User: The target is the extradiol ring-cleavage dioxygenase LigAB LigA subunit domain-containing protein from bacteria.

Target sequence: MSQYQLSRLLRDIARDAETARRCHTELPAVLENYNLDEAEKDAVKNWSIPALYDMGINPLLLLTSSMAMGTDIRAYSAALKEKRSS

Starting minibinder: SLLDQVEKLILVVKNLIFIVEEYIKAGKEMSEEFKEMFKEHLIKVYEKYREVLSPKDVIKVIKAVEKNAEELLKVLKELLKKLKEKEKEVRKNQ

Here is the predicted structure of the unmutated complex.
């Protein structure tokens, strides 16, 4: 149930450049539109790729939303390296 | 730089390959939502990396997405090979 809201946020980020921009400039206001728990809010605030992965976010959605947020693909790949090799 | 772009695109394609391999390994089918998300992502990847990624290769991947996961994986691996050859060419000229 709660993961639905997180996935909805990430889908909006991936599909709407304005939402992605607002996540950088006014994230608290964006988060008001989603019913996220504190762990989810922290993962988004820090854009913690390992935390989002561990929460079970669809891997394609995690990649596409991360790129929309401007995450360096080298940092993205490094963040997931241990998840993929262990 | 051109080399930096090729290197980053290689990582993008490798991450897509990993995602598709996990779908195949899990016996998952690509839902219509997954296919749409994949195609939307490809268009954005093309726009970002158009100096090193041809429209023909993008179209080939889009067509593979509509077929099945195994064809998509094959086409992505072919693209990865082309990009690694491109990387060597660019590195030689740098």
């Amino acid at each position: 149930m709660s993961q639905y809201q997180l996935s909805r946020l990430l889908r909006d980020i991936a599909r709407d450049a304005e939402t992605a921009r607002r996540c950088h400039t006014e994230l608290p206001a964006v988060l008001e539109n989603y019913n996220l728990d504190e762990a989810e809010k922290d993962a988004v605030k820090n854009w913690s790729i390992p935390a989002l992965y561990d929460m079970g976010i669809n891997p394609l959605l995690l990649l596409t939303s991360s790129m929309a947020m401007g995450t360096d693909i080298r940092a993205y790949s490094a963040a997931l390296k241990e998840k993929r090799s262990s | 730089s051109l080399l930096d772009q090729v290197e980053k695109l290689i990582l993008v394609v490798k991450n897509l390959i990993f995602i598709v391999e996990e779908y195949i390994k899990a016996g998952k089918e690509m839902s219509e939502e997954f296919k749409e998300m994949f195609k939307e992502h490809l268009i954005k990847v093309y726009e970002k990396y158009r100096e090193v990624l041809s429209p023909k290769d993008v179209i080939k991947v889009i067509k593979a997405v509509e077929k099945n996961a195994e064809e998509l994986l094959k086409v992505l691996k072919e693209l990865l090979k082309k990009l690694k050859e491109k990387e060597k060419e660019v590195r030689k000229n740098q």

Expert: All structures and binding outcomes discussed here are computed predictions, not measurements.

User: The first variant combines N15Y and M37L. In binder helix 1, N15 rests on target Y76 and hydrogen-bonds to S77 and R84; in helix 2, M37 touches target L60 and L61. Would these swaps be a step backward?

Expert: Yes, predicted binding worsens sharply, so the starting design remains the baseline. Y15 spreads over target P59, L63, Y76, L80 and R84 and hydrogen-bonds to Y76, while L37 adds target T64. Binder K8 gains a salt bridge to target D72, but binder L16 leaves target L63. The wider contact may not repay the loss of asparagine's hydrogen bonds, though either swap could be responsible.

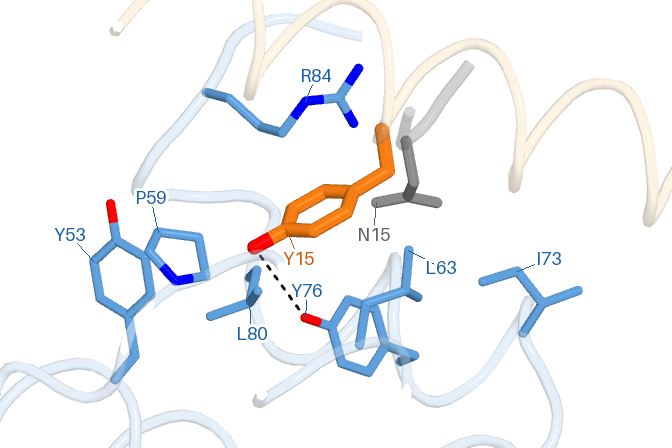
N15Y is shown with the old side chain gray, the new one orange, and target residues including P59, L63, Y76 and R84 blue. Dashes in these pictures mark polar contacts in a single prediction; some don't hold up in repeat predictions, and the text doesn't count them.

User: Binder E7 forms a salt bridge with target R74, and its helix 1 neighbour L11 lies against target I73 and R74. Does E7R with L11Y improve on the baseline?

Expert: No, modelled binding declines. R7 has no stable partner, while Y11 keeps leucine's contacts and adds target S77. Replacing an acid with a positive charge near target R74 plausibly hurts, but the tyrosine may contribute.

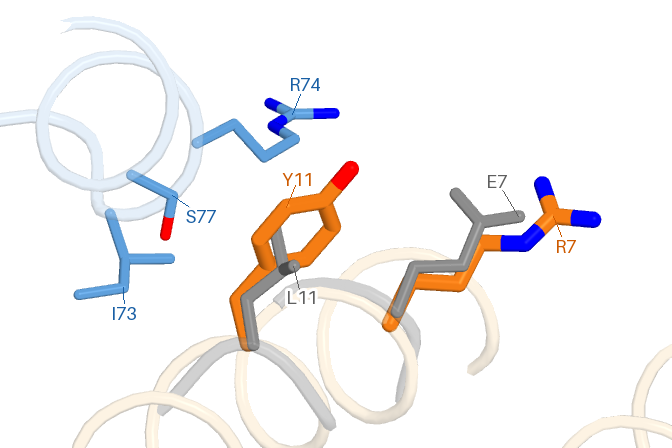
E7R and L11Y are shown beside target I73, R74 and S77.

User: Could N15G alone, removing the side chain that meets target Y76, S77 and R84, boost binding?

Expert: No, it is predicted to reduce binding greatly. The binder cannot be placed on the target with confidence, so there are no new contacts to read. Glycine offers no side-chain hydrogen bonds and tends to destabilize helices, and either effect could explain this.

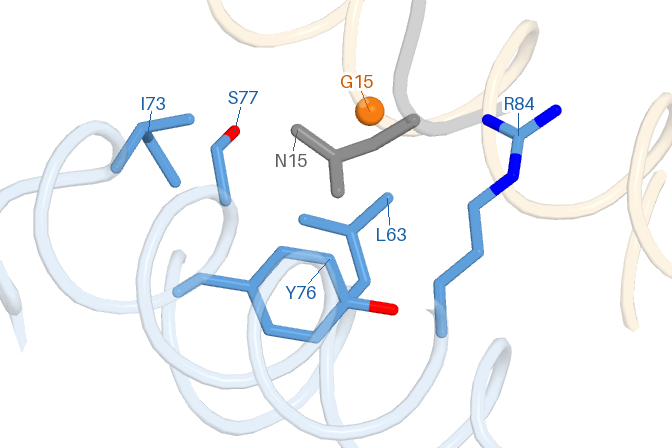
N15G is shown with target L63, I73, Y76, S77 and R84.

User: F18, in binder helix 1, leans on target R84. Is F18W a favourable change?

Expert: Yes, the prediction is favourable, and F18W joins the baseline. W18 meets the same target arginine. Its larger ring probably offers a better surface for that flat, positively charged group, which would strengthen an existing contact without adding a partner.

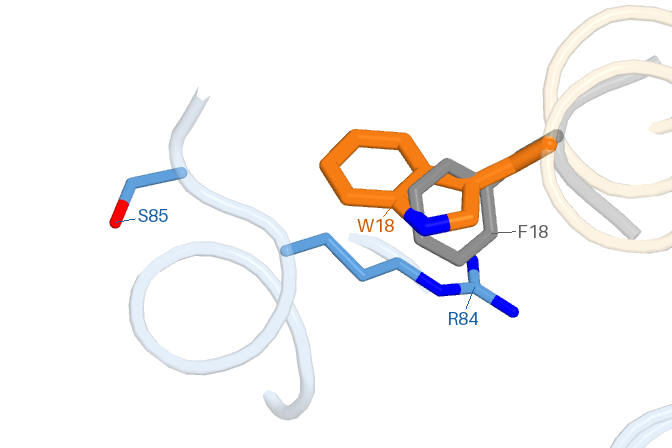
F18W is shown next to target R84 and S85.

User: F38, in binder helix 2, touches target L60. Which direction does binding move with F38Y?

Expert: Downward, in the prediction. Y38 still touches target L60, but binder E40 loses a salt bridge to target R11. The added hydroxyl may be poorly suited to this nonpolar spot, although the contacts do not settle the cause.

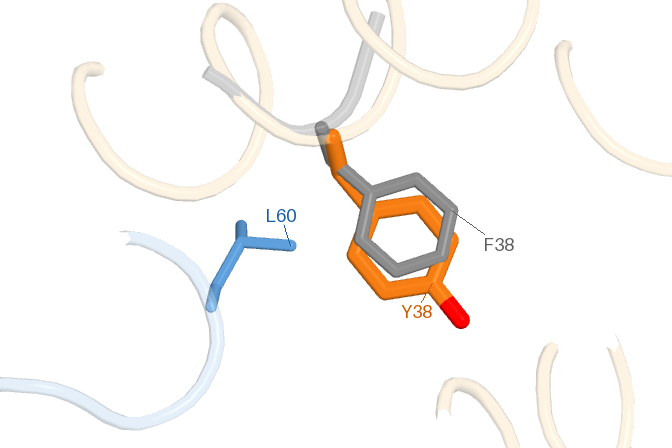
F38Y is shown against target L60.

User: Also in helix 2, E33 only grazes target R11, while H41 sits against target L63, T64 and M67. Would E33D with H41F set the binder back?

Expert: No, it is a predicted step forward, and both swaps join F18W in the baseline. D33 forms a salt bridge with target R11, and F41 keeps histidine's partners. Binder E36 also gains a bridge to target R15, and binder M37 reaches target T64. Phenylalanine likely suits this largely nonpolar patch, and the acids complement the arginines, but neither swap can be credited alone.

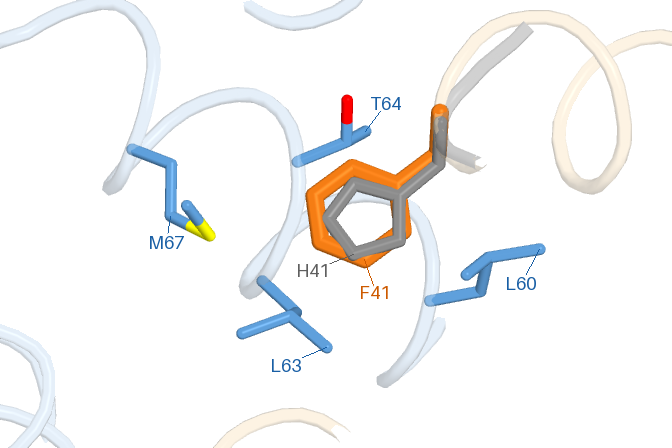
H41F is shown among target L60, L63, T64 and M67.

User: In helix 1, N15 contacts target Y76, S77 and R84, and I19 rests on target P59 and L60. Does N15I with I19T bind better than the new baseline?

Expert: No, computed binding falls. I15 touches target L63, I73, Y76 and S77 without the hydrogen bonds, and T19 keeps isoleucine's partners. Binder L11 adds target S77 and binder W18 adds target Y53 and L80, while binder M37 loses target T64. Lost polar bonds at 15 or a smaller, more polar residue at 19 may outweigh the extra contact.

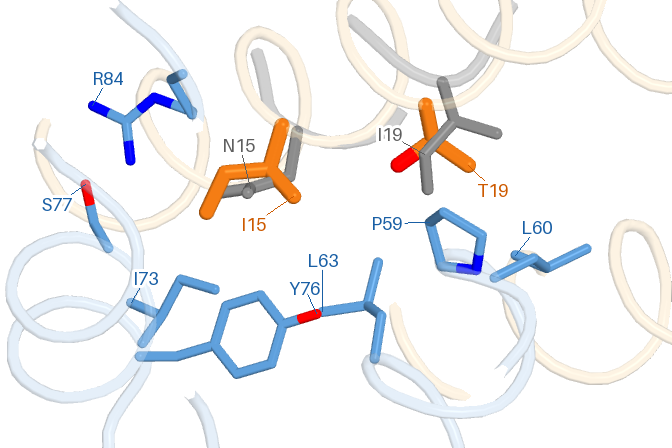
N15I and I19T are shown with target residues including P59, L60, Y76, S77 and R84.

User: Binder I19 covers target P59 and L60, and F34 in binder helix 2 also meets that leucine. Could I19E with F34N strengthen binding?

Expert: No, binding is expected to weaken greatly. E19 keeps target P59 and forms a salt bridge with R84 but leaves L60, and N34 only brushes target N58 and L60. Binder D33 and E36 lose their bridges, and binder M37 loses target T64. Stripping hydrophobic cover from target L60 probably costs more than the new charge pair returns.

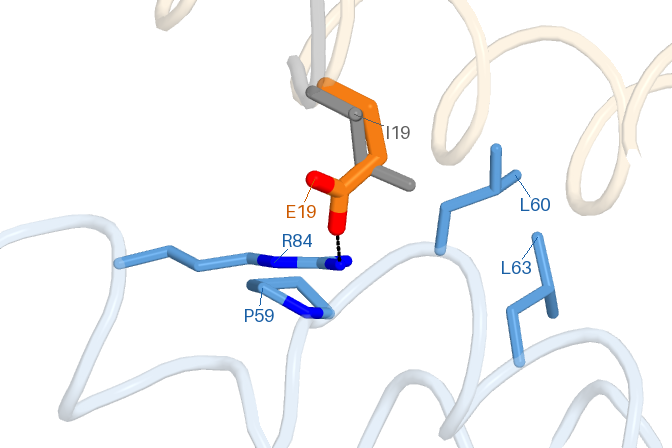
I19E is shown near target P59, L60, L63 and R84.

User: L16, in binder helix 1, nestles against target L63. Is L16R favourable?

Expert: No, it is predicted to be strongly unfavourable. R16 hardly reaches target L63, and binder E36 and M37 lose their links to target R15 and T64, respectively. A charged group is likely hard to accommodate where two leucines meet.

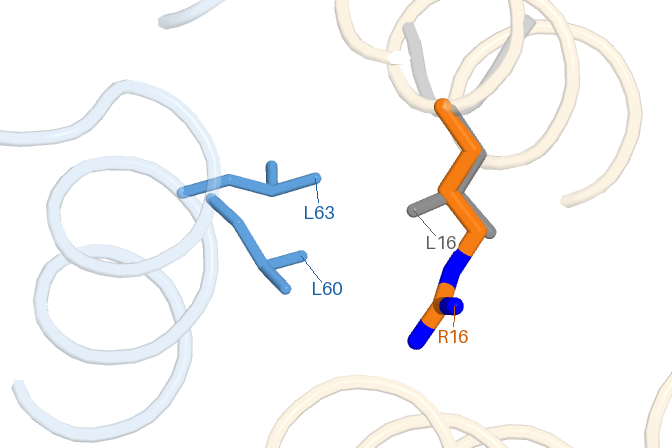
L16R is shown beside target L60 and L63.

User: Binder F41 lies on target L63, T64 and M67. Which way does binding go with F41W?

Expert: Steeply downward, according to the model. W41 has the same partners, while binder E36 again loses target R15 and binder M37 loses target T64. The contacts say little about why the drop is so large, but the bigger ring may crowd the site and disturb how helix 2 sits.

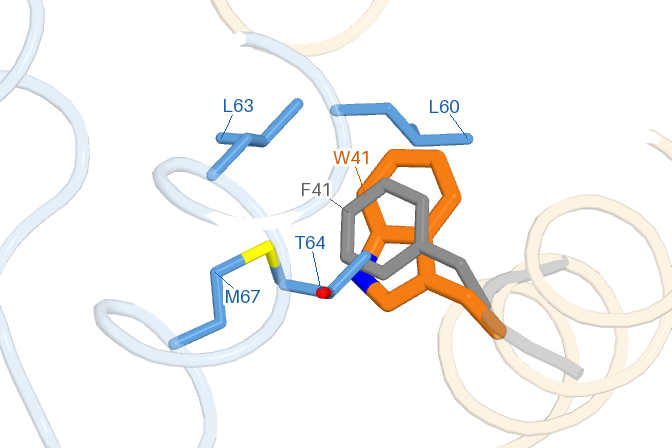
F41W is shown with target L60, L63, T64 and M67.

User: Binder L11 touches target I73 and R74, and binder F34 touches target L60. Would L11V with F34Y be a step backward?

Expert: No, the prediction is more like standing still, so the baseline stays. V11 keeps only target I73, and Y34 stays on target L60. Binder W18 gains target Y53, while binder Y23 loses its hydrogen bond to target N58. Both replacements may preserve enough nonpolar contact, or their effects may offset.

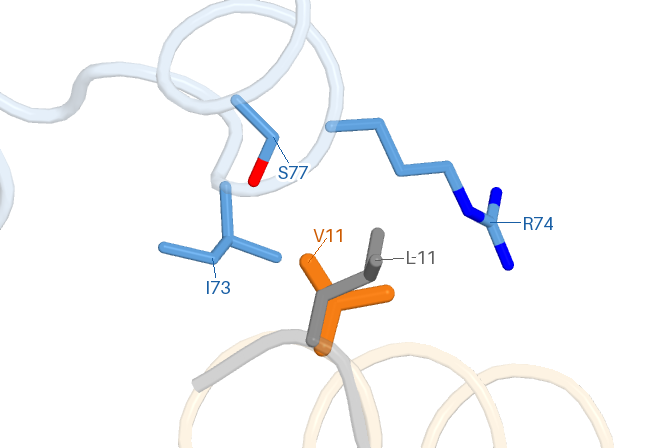
L11V is shown alongside target I73, R74 and S77.

User: E40, in binder helix 2, forms salt bridges with target R11 and R15. Does E40P improve binding over the baseline?

Expert: No, predicted binding is on a par. P40 makes no lasting target contact, and binder Y23 and M37 lose target N58 and T64, respectively. The bridges from this position appear dispensable. Proline usually disrupts a helix, and the contacts do not explain why it is tolerated here.

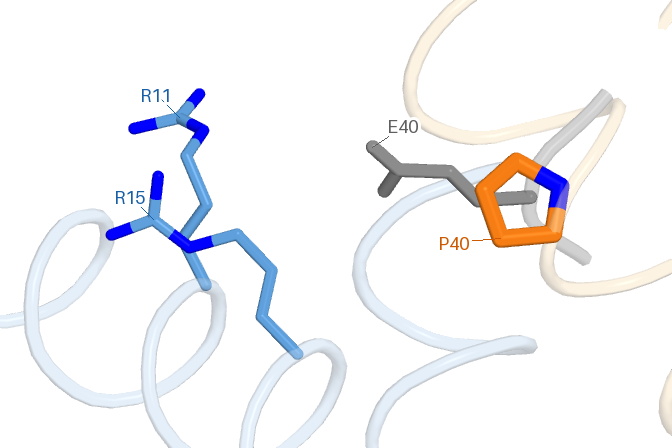
E40P is shown near target R11 and R15.

User: Could L11I with F34W boost binding, given that the old leucine meets target I73 and R74 and the old phenylalanine meets target L60?

Expert: No, binding is expected to stay level. I11 and W34 retain those same partners. Binder position 34 seems to have room for different aromatic rings, in contrast to position 41.

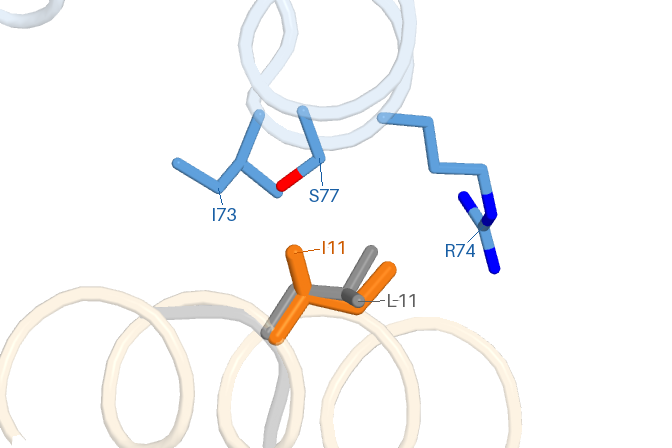
L11I is shown with target I73, R74 and S77.

User: Binder I19 sits against target P59 and L60. Is I19W a change for the better?

Expert: No, the computed effect is very unfavourable. W19 still touches both, and binder W18 gains target Y53, but binder Y23 and M37 lose target N58 and T64. Hydrophobicity alone seems insufficient at 19, where such a bulky ring may prevent a close fit.

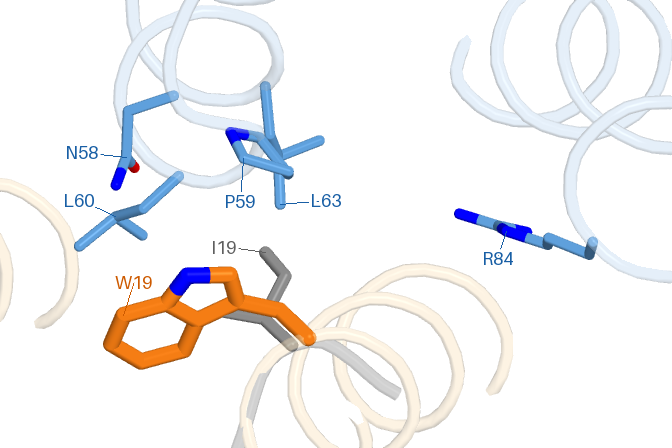
I19W is shown among target N58, P59, L60, L63 and R84.

User: In helix 1, K8 forms a salt bridge with target D72 and touches I73 and the like-charged R74, while binder Y23 hydrogen-bonds to target N58. Where does binding move with K8E and Y23S?

Expert: Nowhere; the prediction stays flat. E8 keeps target I73 but now lies near the like-charged D72, and S23 has no persistent contact. With both an acid and a base nearby on the target, either charge at 8 may be a compromise. The hydrogen bond from binder Y23 appears to matter little.

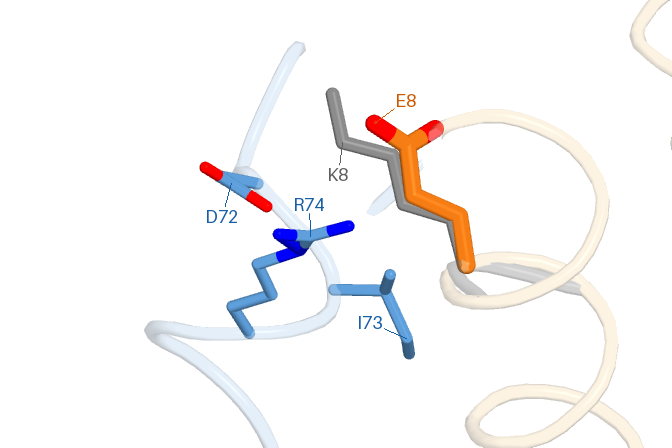
K8E is shown beside target D72, I73 and R74.

User: Binder M37 reaches target R11, L60, L61 and T64. Would M37Q lose ground?

Expert: No, modelled binding holds about steady. Q37 keeps target R11 and L60 and gives up the others. Glutamine is similar in length to methionine and may supply enough of the same contact despite its polar tip.

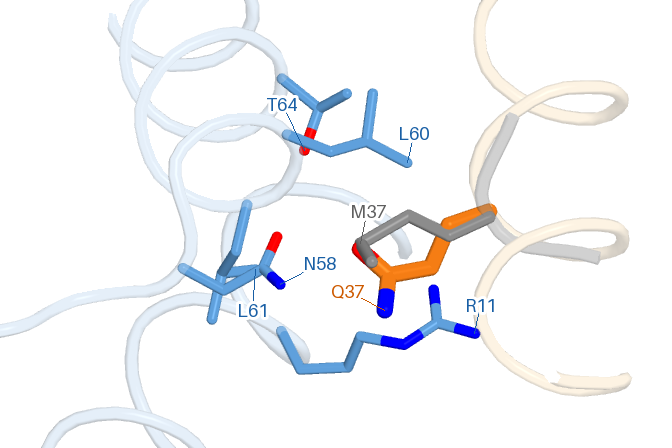
M37Q is shown with target R11, N58, L60, L61 and T64.

User: Y49, in a binder loop, only skims target M67 and I73. Does Y49M bind better than the baseline?

Expert: No, the two are predicted to be comparable. M49 has no consistent target partner; binder W18 picks up target Y53 and binder M37 drops target T64. This loop position is probably too peripheral to matter much.

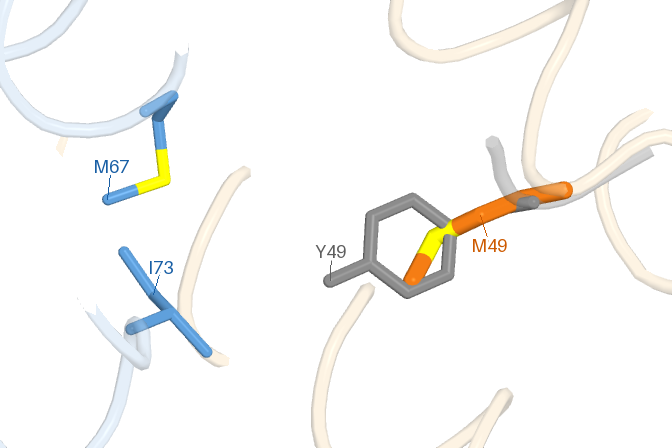
Y49M is shown near target M67 and I73.

User: Binder L11 contacts target I73 and R74, and binder I19 contacts target P59 and L60. Could L11V with I19D increase binding?

Expert: No, predicted binding drops severely, and no reliable bound arrangement emerges. Since L11V is tolerated alongside F34Y, suspicion falls on I19D, though it is not tested alone. Aspartate would put a short, charged side chain against a nonpolar patch.

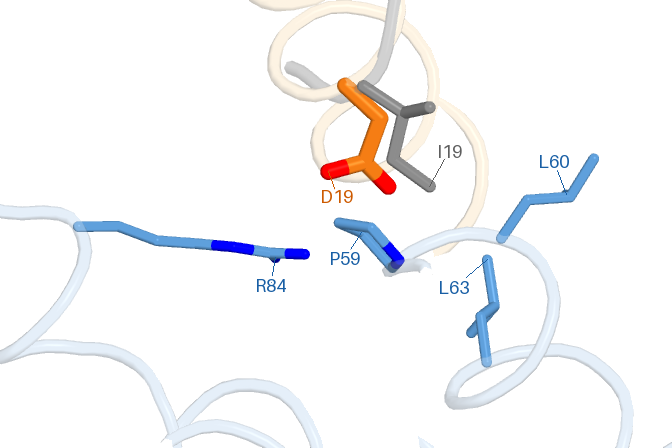
I19D is shown with target P59, L60, L63 and R84, with the variant laid onto the earlier design's pose.

User: E36, in binder helix 2, forms a salt bridge with target R15. Is E36D favourable?

Expert: It is neutral in the prediction, neither helpful nor harmful. D36 makes no stable target contact, presumably because it is too short. The bridge may be expendable because binder E40 also pairs with that arginine.

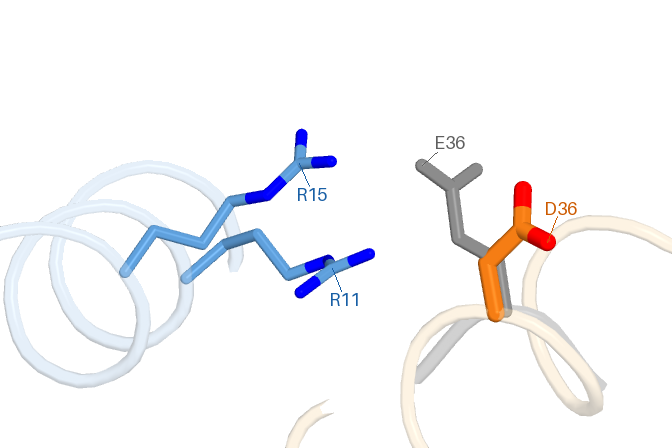
E36D is shown next to target R11 and R15.

User: Which design comes out best overall?

Expert: The baseline carrying F18W, E33D and H41F does. It is predicted to bind far better than the starting design, and its interface is modelled with confidence.

Final sequence: SLLDQVEKLILVVKNLIWIVEEYIKAGKEMSEDFKEMFKEFLIKVYEKYREVLSPKDVIKVIKAVEKNAEELLKVLKELLKKLKEKEKEVRKNQ

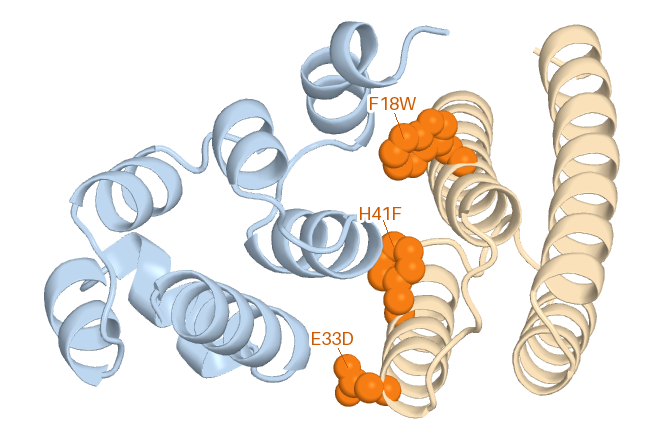
The whole final complex is shown with the target pale blue, the binder pale orange, and the side chains changed by F18W, E33D and H41F as orange spheres.

User: What does this target want from a binder?

Expert: The predictions favour two helices that cover target P59, L60, L63, T64 and M67 with nonpolar side chains of closely matched size. On the binder, that means leucine at 16, isoleucine at 19, and phenylalanine at 38 and 41, with a freer choice of aromatic ring at 34. Beside this core, they favour asparagine at 15, hydrogen-bonding to target S77 and R84, and tryptophan at 18, lying against that same arginine.

Around the edge, binder D4 and E7 pair with target R74, and binder D33, E36 and E40 face target R11 and R15. Acids suit these surroundings, although the bridges from 36 or 40 can be spared, and the benefit of D33 cannot be separated from that of F41. Binder positions 8, 23, 37 and 49 accept some change, as does 11 when it stays aliphatic, all without predicted gain.

The predictions argue against charge at binder positions 16 and 19, tryptophan at 19 or 41, tyrosine at 38, and giving up the asparagine at 15. Reversing the charge at 7 and placing a small polar residue at 34 are also suspect, though that evidence comes from paired swaps. Touching more of the target is not enough: the favoured side chains keep the hydrogen bonds at 15 and fit the nonpolar patch without crowding it.